The target was a bacterial protein with a polymerase nucleotidyl transferase domain: MKQASSLGKSRPKVSVLDFTFDEIREFLAAGLKNRNVEKAYIAGSVASGGAGAWSDIDLVVIKKTATPFPERPFEFVGLFDLGVPLDILVYTPEEIARMDANPTAFWRDVQKKWVRIV

The starting binder was a nanobody, numbered here straight along its chain rather than by an antibody scheme: QVQLVESGGGVVQPGRSLRLSCAASGSISNLYSMGWYRQAPGKQRELVASIYSDDGRINYADSVKGRFTISRDNSKNTMYLQMNSLKPEDTAVYYCYAYDVRYDYDIYAGNHLYWGQGTQVTVSS

Computed backbone of the complex, before any changes:
Amino acid sequence: MKQASSLGKSRPKVSVLDFTFDEIREFLAAGLKNRNVEKAYIAGSVASGGAGAWSDIDLVVIKKTATPFPERPFEFVGLFDLGVPLDILVYTPEEIARMDANPTAFWRDVQKKWVRIV
Amino acid sequence: QVQLVESGGGVVQPGRSLRLSCAASGSISNLYSMGWYRQAPGKQRELVASIYSDDGRINYADSVKGRFTISRDNSKNTMYLQMNSLKPEDTAVYYCYAYDVRYDYDIYAGNHLYWGQGTQVTVSS
């Protein structure tokens, strides 16, 4: 459903700004429970305090899995029930070790201000 | 960035048909996959159907096989779900999704899972 407003202002129907950080953390941690998640982090602007109305929640999950990388976020589809855009990156511990050994700019940036939630 | 808008939902009697549309704001030809999930009140989103770009593979949930057909028209950037023989248990909000996976980075970057805002389908007498 497209938003239509006489004020001409546009924002998502549900935004990260509608929640406190603790509400987001609690929601995500609950949805990760009992899924053999070793570690999980909130990253990006939500973790650093710079989030705007259109910001995504960036979630990094570390768990052992045989699932190919592109298919992994679908295990966590229930997290989209919050209604806020959500980027879910799921890595194995072995992948984390390789990325730590030869980090890209992406991997260095993700870790700068992330907050552990599992 | 891809925006998705679902349409075609409504209230119908059991045994009737509906066709859902999912219009995308950007090209859908390079997406990893697209498809439909649905969510009944108090339940988690569940897969309905997916289509994959690399080989055209289509996957259906067991509960809809033989009744629902997913298709897409890349020239219109639109995906469809034809829903035949509708049952009360098909009542849900139907969400289309688009999944963009970029392999420019090794095994760990450049993926985005986009959702529409949903369209209500209600099957009741």
């Amino acid at each position: 459903m497209k938003q239509a407003s006489s004020l001409g202002k546009s924002r998502p129907k549900v935004s990260v700004l509608d929640f406190t950080f603790d509400e987001i953390r609690e929601f995500l941690a609950a949805g990760l429970k009992n899924r053999n998640v070793e570690k999980a982090y909130i990253a990006g602007s939500v973790a650093s305090g710079g989030a705007g109305a259109w910001s995504d929640i960036d979630l990094v999950v570390i768990k052992k899995t045989a699932t190919p990388f592109p298919e992994r976020p679908f295990e966590f589809v229930g997290l989209f029930d919050l209604g806020v855009p959500l980027d879910i990156l799921v890595y194995t511990p072995e992948e984390i070790a390789r990325m730590d050994a030869n980090p890209t700019a992406f991997w260095r940036d993700v870790q700068k201000k992330w907050v552990r939630i599992v | 960035q891809v925006q998705l808008v679902e349409s075609g939902g409504g209230v119908v009697q059991p045994g009737r048909s509906l066709r859902l549309s999912c219009a995308a704001s950007g090209s859908i030809s390079n997406l990893y996959s697209m498809g439909w999930y649905r969510q009944a009140p108090g339940k988690q989103r569940e897969l309905v159907a997916s289509i994959y770009s690399d080989d055209g593979r289509i996957n259906y949930a067991d509960s809809v096989k033989g009744r629902f057909t997913i298709s897409r028209d890349n020239s219109k950037n639109t995906m469809y779900l034809q829903m035949n023989s509708l049952k009360p248990e098909d009542t849900a909000v139907y969400y289309c999704y688009a999944y963009d996976v970029r392999y420019d980075y090794d095994i760990y970057a450049g993926n985005h899972l986009y959702w529409g805002q949903g369209t209500q389908v209600t099957v009741s007498s």

The site on the target centred on a helical, largely hydrophobic patch made of Phe69, Pro70, Pro73, Phe74, Val77 and Phe80, with the acidic Glu71 and Asp81 alongside. It extended to strands bearing Asp87 and Tyr91, and to Phe106. The nanobody covered it with framework residues and its third binding loop, CDR3, helped by Tyr32 of CDR1. All structures and binding changes described here were computed, and none was checked by experiment.

The first design, Y108M+L113K, was predicted to bind far more weakly than the starting nanobody. In CDR3, Tyr108 had rested against target Phe69 and made a backbone hydrogen bond to target Tyr91, while Leu113 lay against target Phe74 and Phe80. The variant could not be placed reliably on the target. Putting a charged lysine between aromatic rings was a plausible cost, although the methionine may also have contributed.

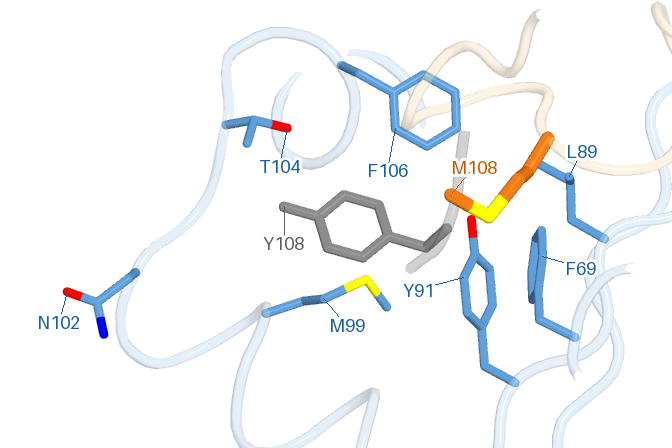
Y108M near target Phe69, Tyr91 and Phe106, with the variant laid onto the earlier pose, the old side chain gray, the new one orange and target residues blue. Only one of the repeated predictions is pictured each time, with dashes for its possible hydrogen bonds; the discussion ignores those that don't recur across predictions.

Y52K+Y99W made predicted binding weaker. Position 52, in CDR2, only grazed target Glu71 with either side chain. Trp99 in CDR3 kept the tyrosine's hydrogen bond to the backbone of target Pro70 and its contact with Pro73 and Phe74, but no longer packed against Pro70. The binder shifted, losing the hydrogen bonds from its Tyr108 to target Tyr91 and its His112 to target Asp87. The larger ring may have needed more room than was available.

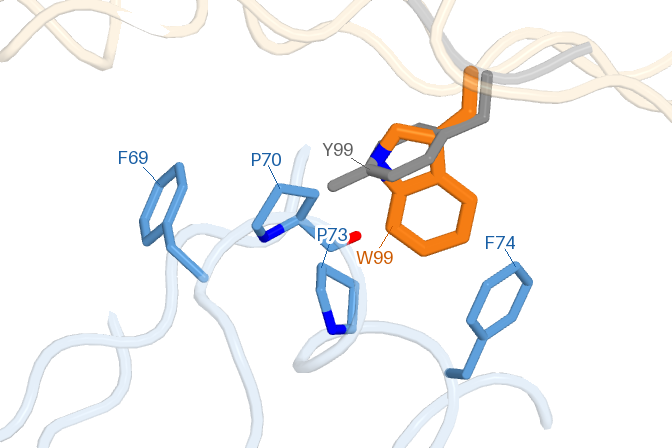
Y99W beside target Phe69, Pro70, Pro73 and Phe74.

S33Y+I107Y was predicted to reduce affinity greatly compared with the working design, still the original nanobody. Ser33 in CDR1 and Ile107 in CDR3 had made little or no contact. Tyr33 now reached target Pro70, Glu71 and Phe74, and Tyr107 reached target Tyr91 and Phe106. However, the pose moved. Binder Tyr52 gained a hydrogen bond to target Glu71, but Tyr32 lost its own, Tyr99 lost its bond to target Pro70, and the salt bridge from framework Arg45 to target Asp81 broke. The added bulk apparently bought new contacts at the expense of established ones.

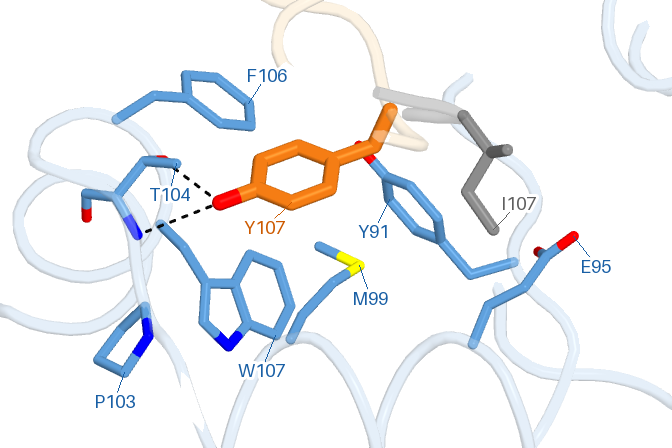
I107Y among target Tyr91, Glu95, Met99 and Phe106.

The expectation for Y52F+L113F was weaker binding. Phe52 settled against target Glu71 and Phe74, and Phe113 added target Val77 to the leucine's partners. Binder Arg57 also paired with target Glu71, and binder Asp104 met target Phe106. Yet framework Tyr37 came away from target Phe74, and Arg45 again lost its salt bridge. The new rings, both touching Phe74, may have crowded the framework's hold.

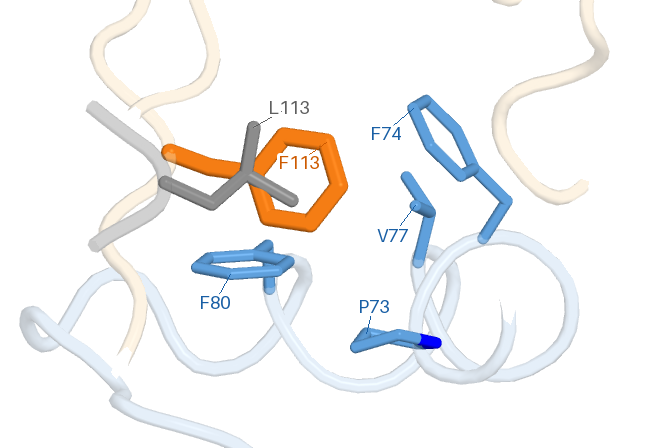
L113F beside target Pro73, Phe74, Val77 and Phe80.

In the next design, D100I+Y105G did not appreciably alter predicted binding, and the working design stayed the same. Neither CDR3 position touched the target consistently, before or after, which probably explained why such drastic changes were tolerated.

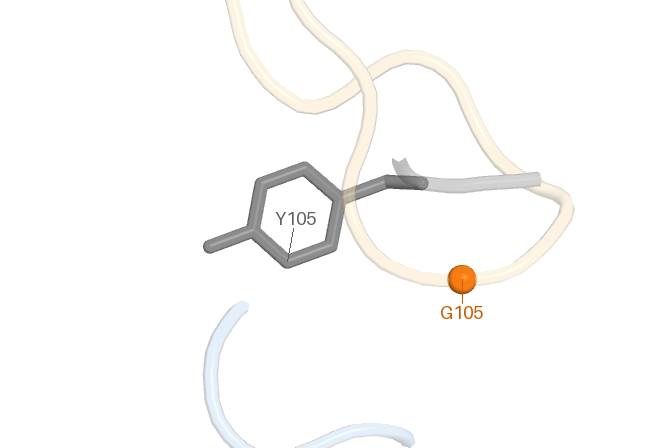
Y105G, with no target residue close enough to be drawn.

In the calculations, Y52F+H112N appeared to compromise binding severely. This time Phe52 merely brushed target Glu71, as the tyrosine had. His112 in CDR3 had hydrogen-bonded to target Asp87, whereas the shorter asparagine hardly reached it. That loss may have mattered, but with binder Arg57 gaining a salt bridge to target Glu71, the contacts did not account for so large a drop.

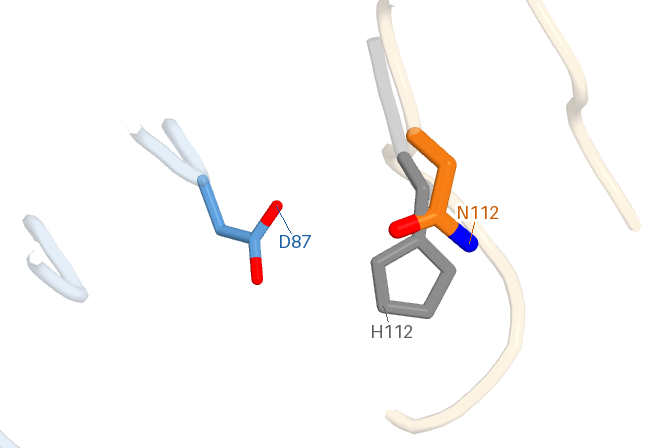
H112N next to target Asp87, in the design that also carried Y52F.

The design with A109L+H112N was predicted to bind more weakly than the working design. Asn112 again fell short of bonding to target Asp87. Ala109 in CDR3 had sat against target Phe106, but leucine found no lasting partner. Neighbouring Tyr108 picked up target Leu89 and lost its backbone bond to target Tyr91, suggesting that this stretch of loop had reseated itself.

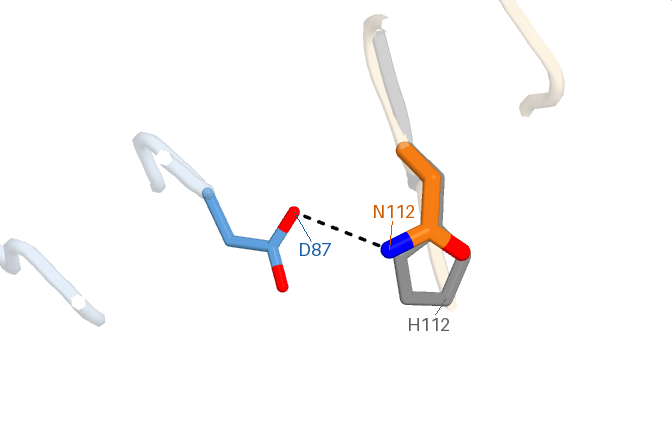
H112N next to target Asp87, in the design that also carried A109L.

Y52D+N111S made computed binding weaker. Asp52 lost even the tyrosine's light touch on target Glu71, as might be expected of like charges. In CDR3, Asn111 had skimmed target Phe69, Asp87, Ile88 and Leu89, and serine skimmed all but Phe69. These contacts were too faint to settle the cause.

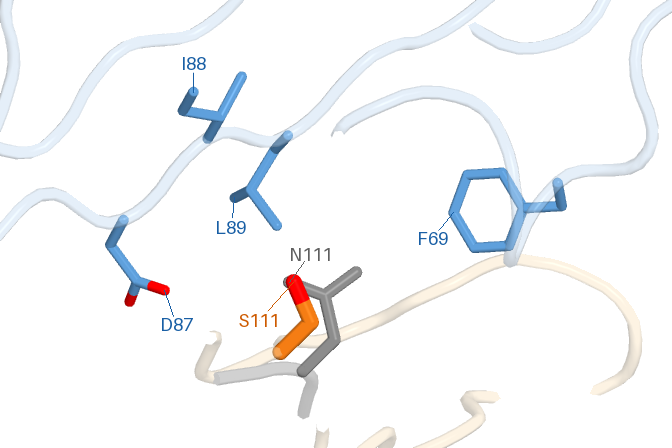
N111S near target Phe69, Asp87, Ile88 and Leu89.

Y97I+A109Y was predicted to reduce affinity sharply relative to the working design. Tyr97, at the base of CDR3, had leaned on target Phe74, and Ala109 on target Phe106. No dependable pose emerged for the variant. Either removing the ring at 97 or forcing one into the alanine's place could have been responsible.

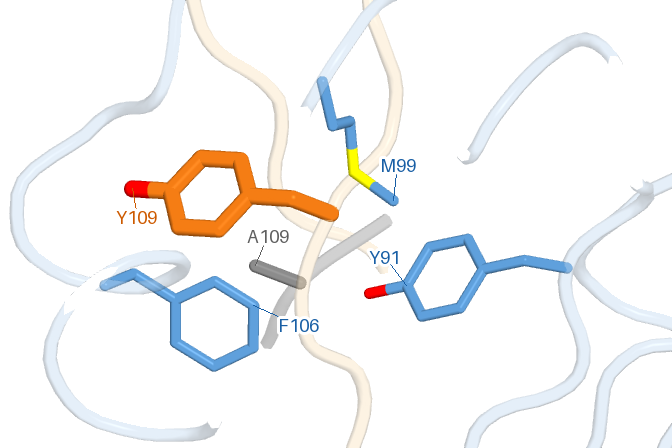
A109Y near target Tyr91, Met99 and Phe106.

The forecast for I107Y+L113G was much weaker binding. Ile107 had only brushed target Glu95 and Arg98, while Leu113 had covered target Phe74 and Phe80. This variant's position on the target was also uncertain. Glycine removed that hydrophobic cover and probably loosened the loop, but Tyr107 had already appeared in a poorly performing design, so neither change could be blamed alone.

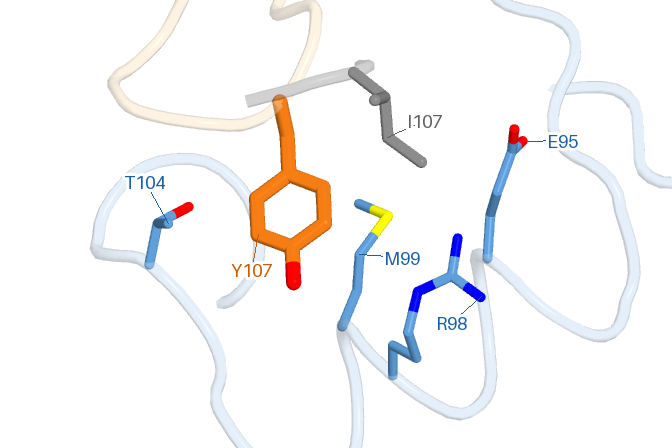
I107Y near target Glu95, Arg98, Met99 and Thr104.

In the next binder, Y52K+Y99S boosted predicted binding, and it became the working design. Lys52 still only grazed target Glu71. Ser99 gave up the tyrosine's hydrogen bond and packing, just brushing target Pro70 and Phe74, and His112 lost its bond to target Asp87. Elsewhere in CDR3, binder Asp104 met target Phe106 and bonded to its backbone, and binder Ile107 reached target Thr104. Since Y52K had also accompanied Y99W, serine was evidently preferred to tryptophan here, perhaps because a smaller residue let the loop settle differently.

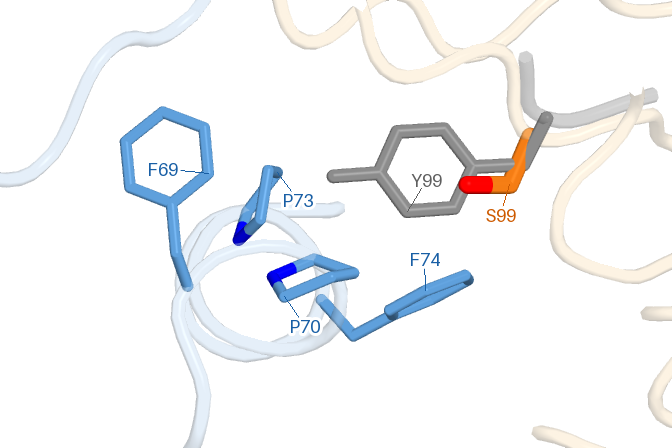
Y99S beside target Phe69, Pro70, Pro73 and Phe74.

Added to that design, A109V+L113I appeared to boost binding further in the calculations, and both changes were carried forward. Val109 kept the alanine's contact with target Phe106. Ile113 held target Phe74 and Phe80, though not Pro73, which the leucine had by then also reached. Binder Asp104 lost its contacts with target Thr104 and Phe106, so the contacts alone did not explain the gain. Both new side chains branch close to the backbone, which may have steadied the loop while keeping it hydrophobic.

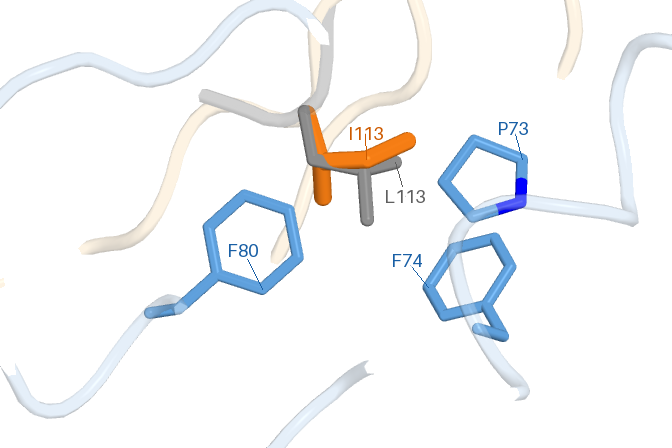
L113I beside target Pro73, Phe74 and Phe80.

The design with Y108L+H112I was predicted to bind more weakly than the updated working design. Leu108 preserved the contact with target Phe69 and the backbone bond to target Tyr91. His112 had been lightly touching target Asp56 and residues Pro85 to Asp87, and isoleucine grazed only Asp87. Between the two changes, binder Asn111 lost the packing and hydrogen bond it had by now formed with target Phe69, a possible source of the decline.

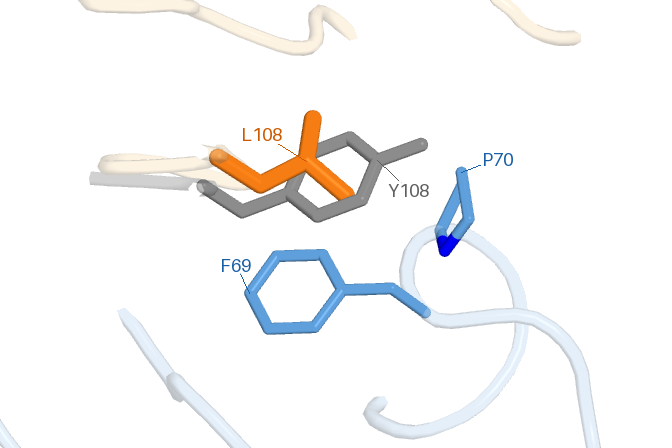
Y108L beside target Phe69 and Pro70.

S99Q+Y108P made predicted binding stronger, and this became the working design. Where serine had hardly made contact, Gln99 restored the hydrogen bond to the backbone of target Pro70 and lay against Phe74, without an aromatic ring's bulk. Pro108 retained the Phe69 contact and the backbone bond to target Tyr91, and now nestled against Tyr91 as well. Proline has no backbone NH but can still accept a hydrogen bond through its carbonyl, and its rigidity may have helped shape the loop. Binder Lys52 also formed a salt bridge with target Glu71, and Asn111 bonded to the backbone of target Pro70. The two changes' contributions could not be separated.

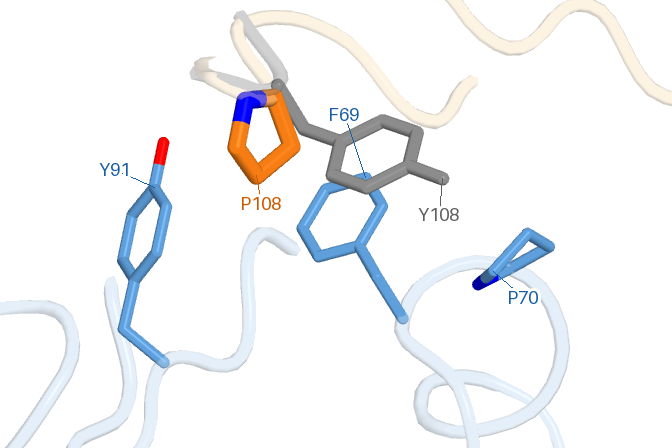
Y108P beside target Phe69, Pro70 and Tyr91.

P108E+H112A was predicted to reduce affinity compared with that working design. Glu108 kept the backbone bond and the Phe69 contact but lost the packing against target Tyr91. Ala112 touched target Asp87 but could not replace the hydrogen bond that histidine now made to target Asp56. Although Ile113 gained target Pro73, both Tyr32 and Lys52 lost their polar links to target Glu71. A carboxylate probably suited the aromatic surroundings of position 108 less well than proline did.

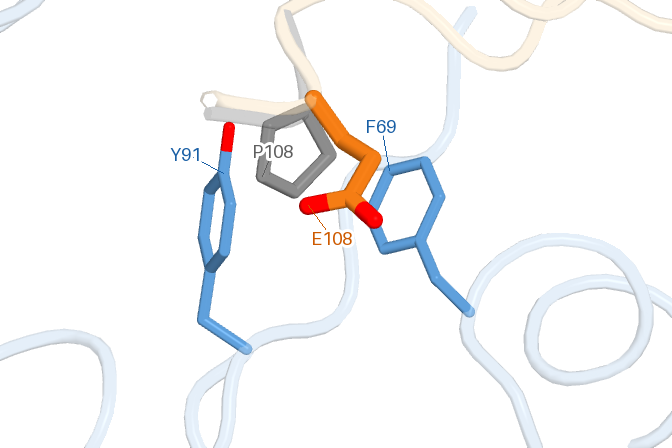
P108E beside target Phe69 and Tyr91.

The expectation for I107L+N111L was weaker binding. Leu107 touched target Met99, just as isoleucine did in the working design. Asn111 had hydrogen-bonded to the backbone of target Phe69 and Pro70 and, through its own backbone, to target Asp87. Leucine lay against Phe69, Pro70 and Pro73 but made none of those bonds. Binder His112 switched from target Asp56 to Asp87, and Gln99 gained packing against target Pro70. Hydrophobic contact seemingly could not replace the asparagine's hydrogen bonds.

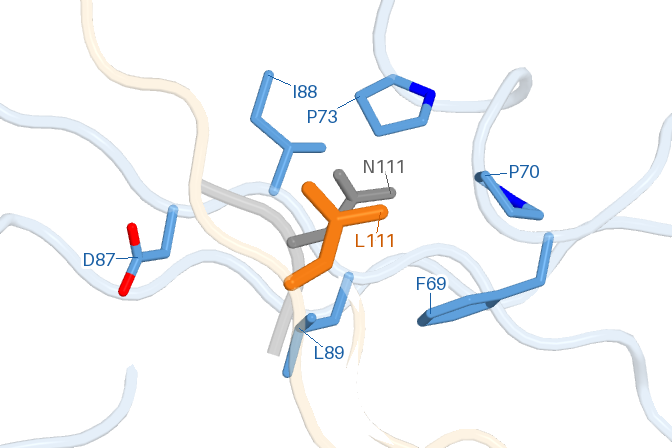
N111L among target Phe69, Pro70, Pro73 and Asp87.

The best design overall therefore carried Y52K+Y99Q+Y108P+A109V+L113I relative to the start. It had a confidently modelled interface and was predicted to bind far more strongly than the original nanobody: QVQLVESGGGVVQPGRSLRLSCAASGSISNLYSMGWYRQAPGKQRELVASIKSDDGRINYADSVKGRFTISRDNSKNTMYLQMNSLKPEDTAVYYCYAQDVRYDYDIPVGNHIYWGQGTQVTVSS

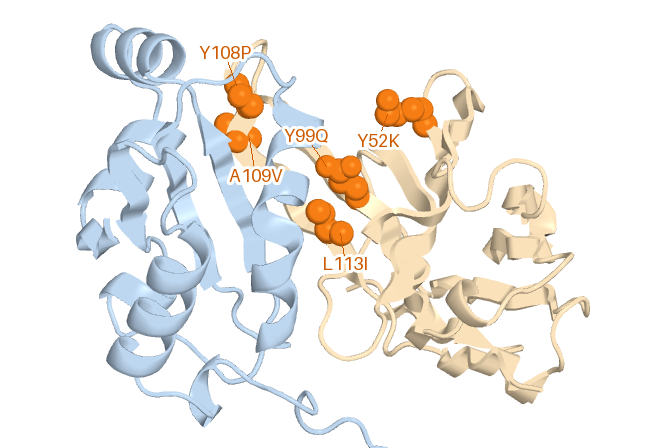
The whole final complex, with the target pale blue, the binder pale orange and the side chains that differ from the start as orange spheres.

For this target, the predictions favored covering Phe74, Val77 and Phe80 with the binder's aromatic Tyr37, Tyr97 and Trp115 and a branched hydrophobic residue, isoleucine, at 113. They favored compact nonpolar residues further along the site: proline at 108 against target Phe69 and Tyr91, valine at 109 against target Phe106, and isoleucine at 107 against target Met99. The backbone around target Phe69 and Pro70 suited the amides of binder Gln99 and Asn111. The target's acidic residues were met by hydrogen-bond donors and positive charges, with Tyr32 and Lys52 at Glu71, Gln39 and Arg45 at Asp81, and His112 near Asp56 and Asp87.

Because changes came in pairs, the cautions rest on combinations. The predictions went against designs with added aromatic bulk at binder positions 33, 99, 107, 109 or 113, leucine at 109, lysine or glycine at 113, an acid at 52 or 108, or any tested replacement of Tyr97, Asn111 or His112. Extra contacts tended not to help when they displaced the hydrogen bonds and salt bridges already in place.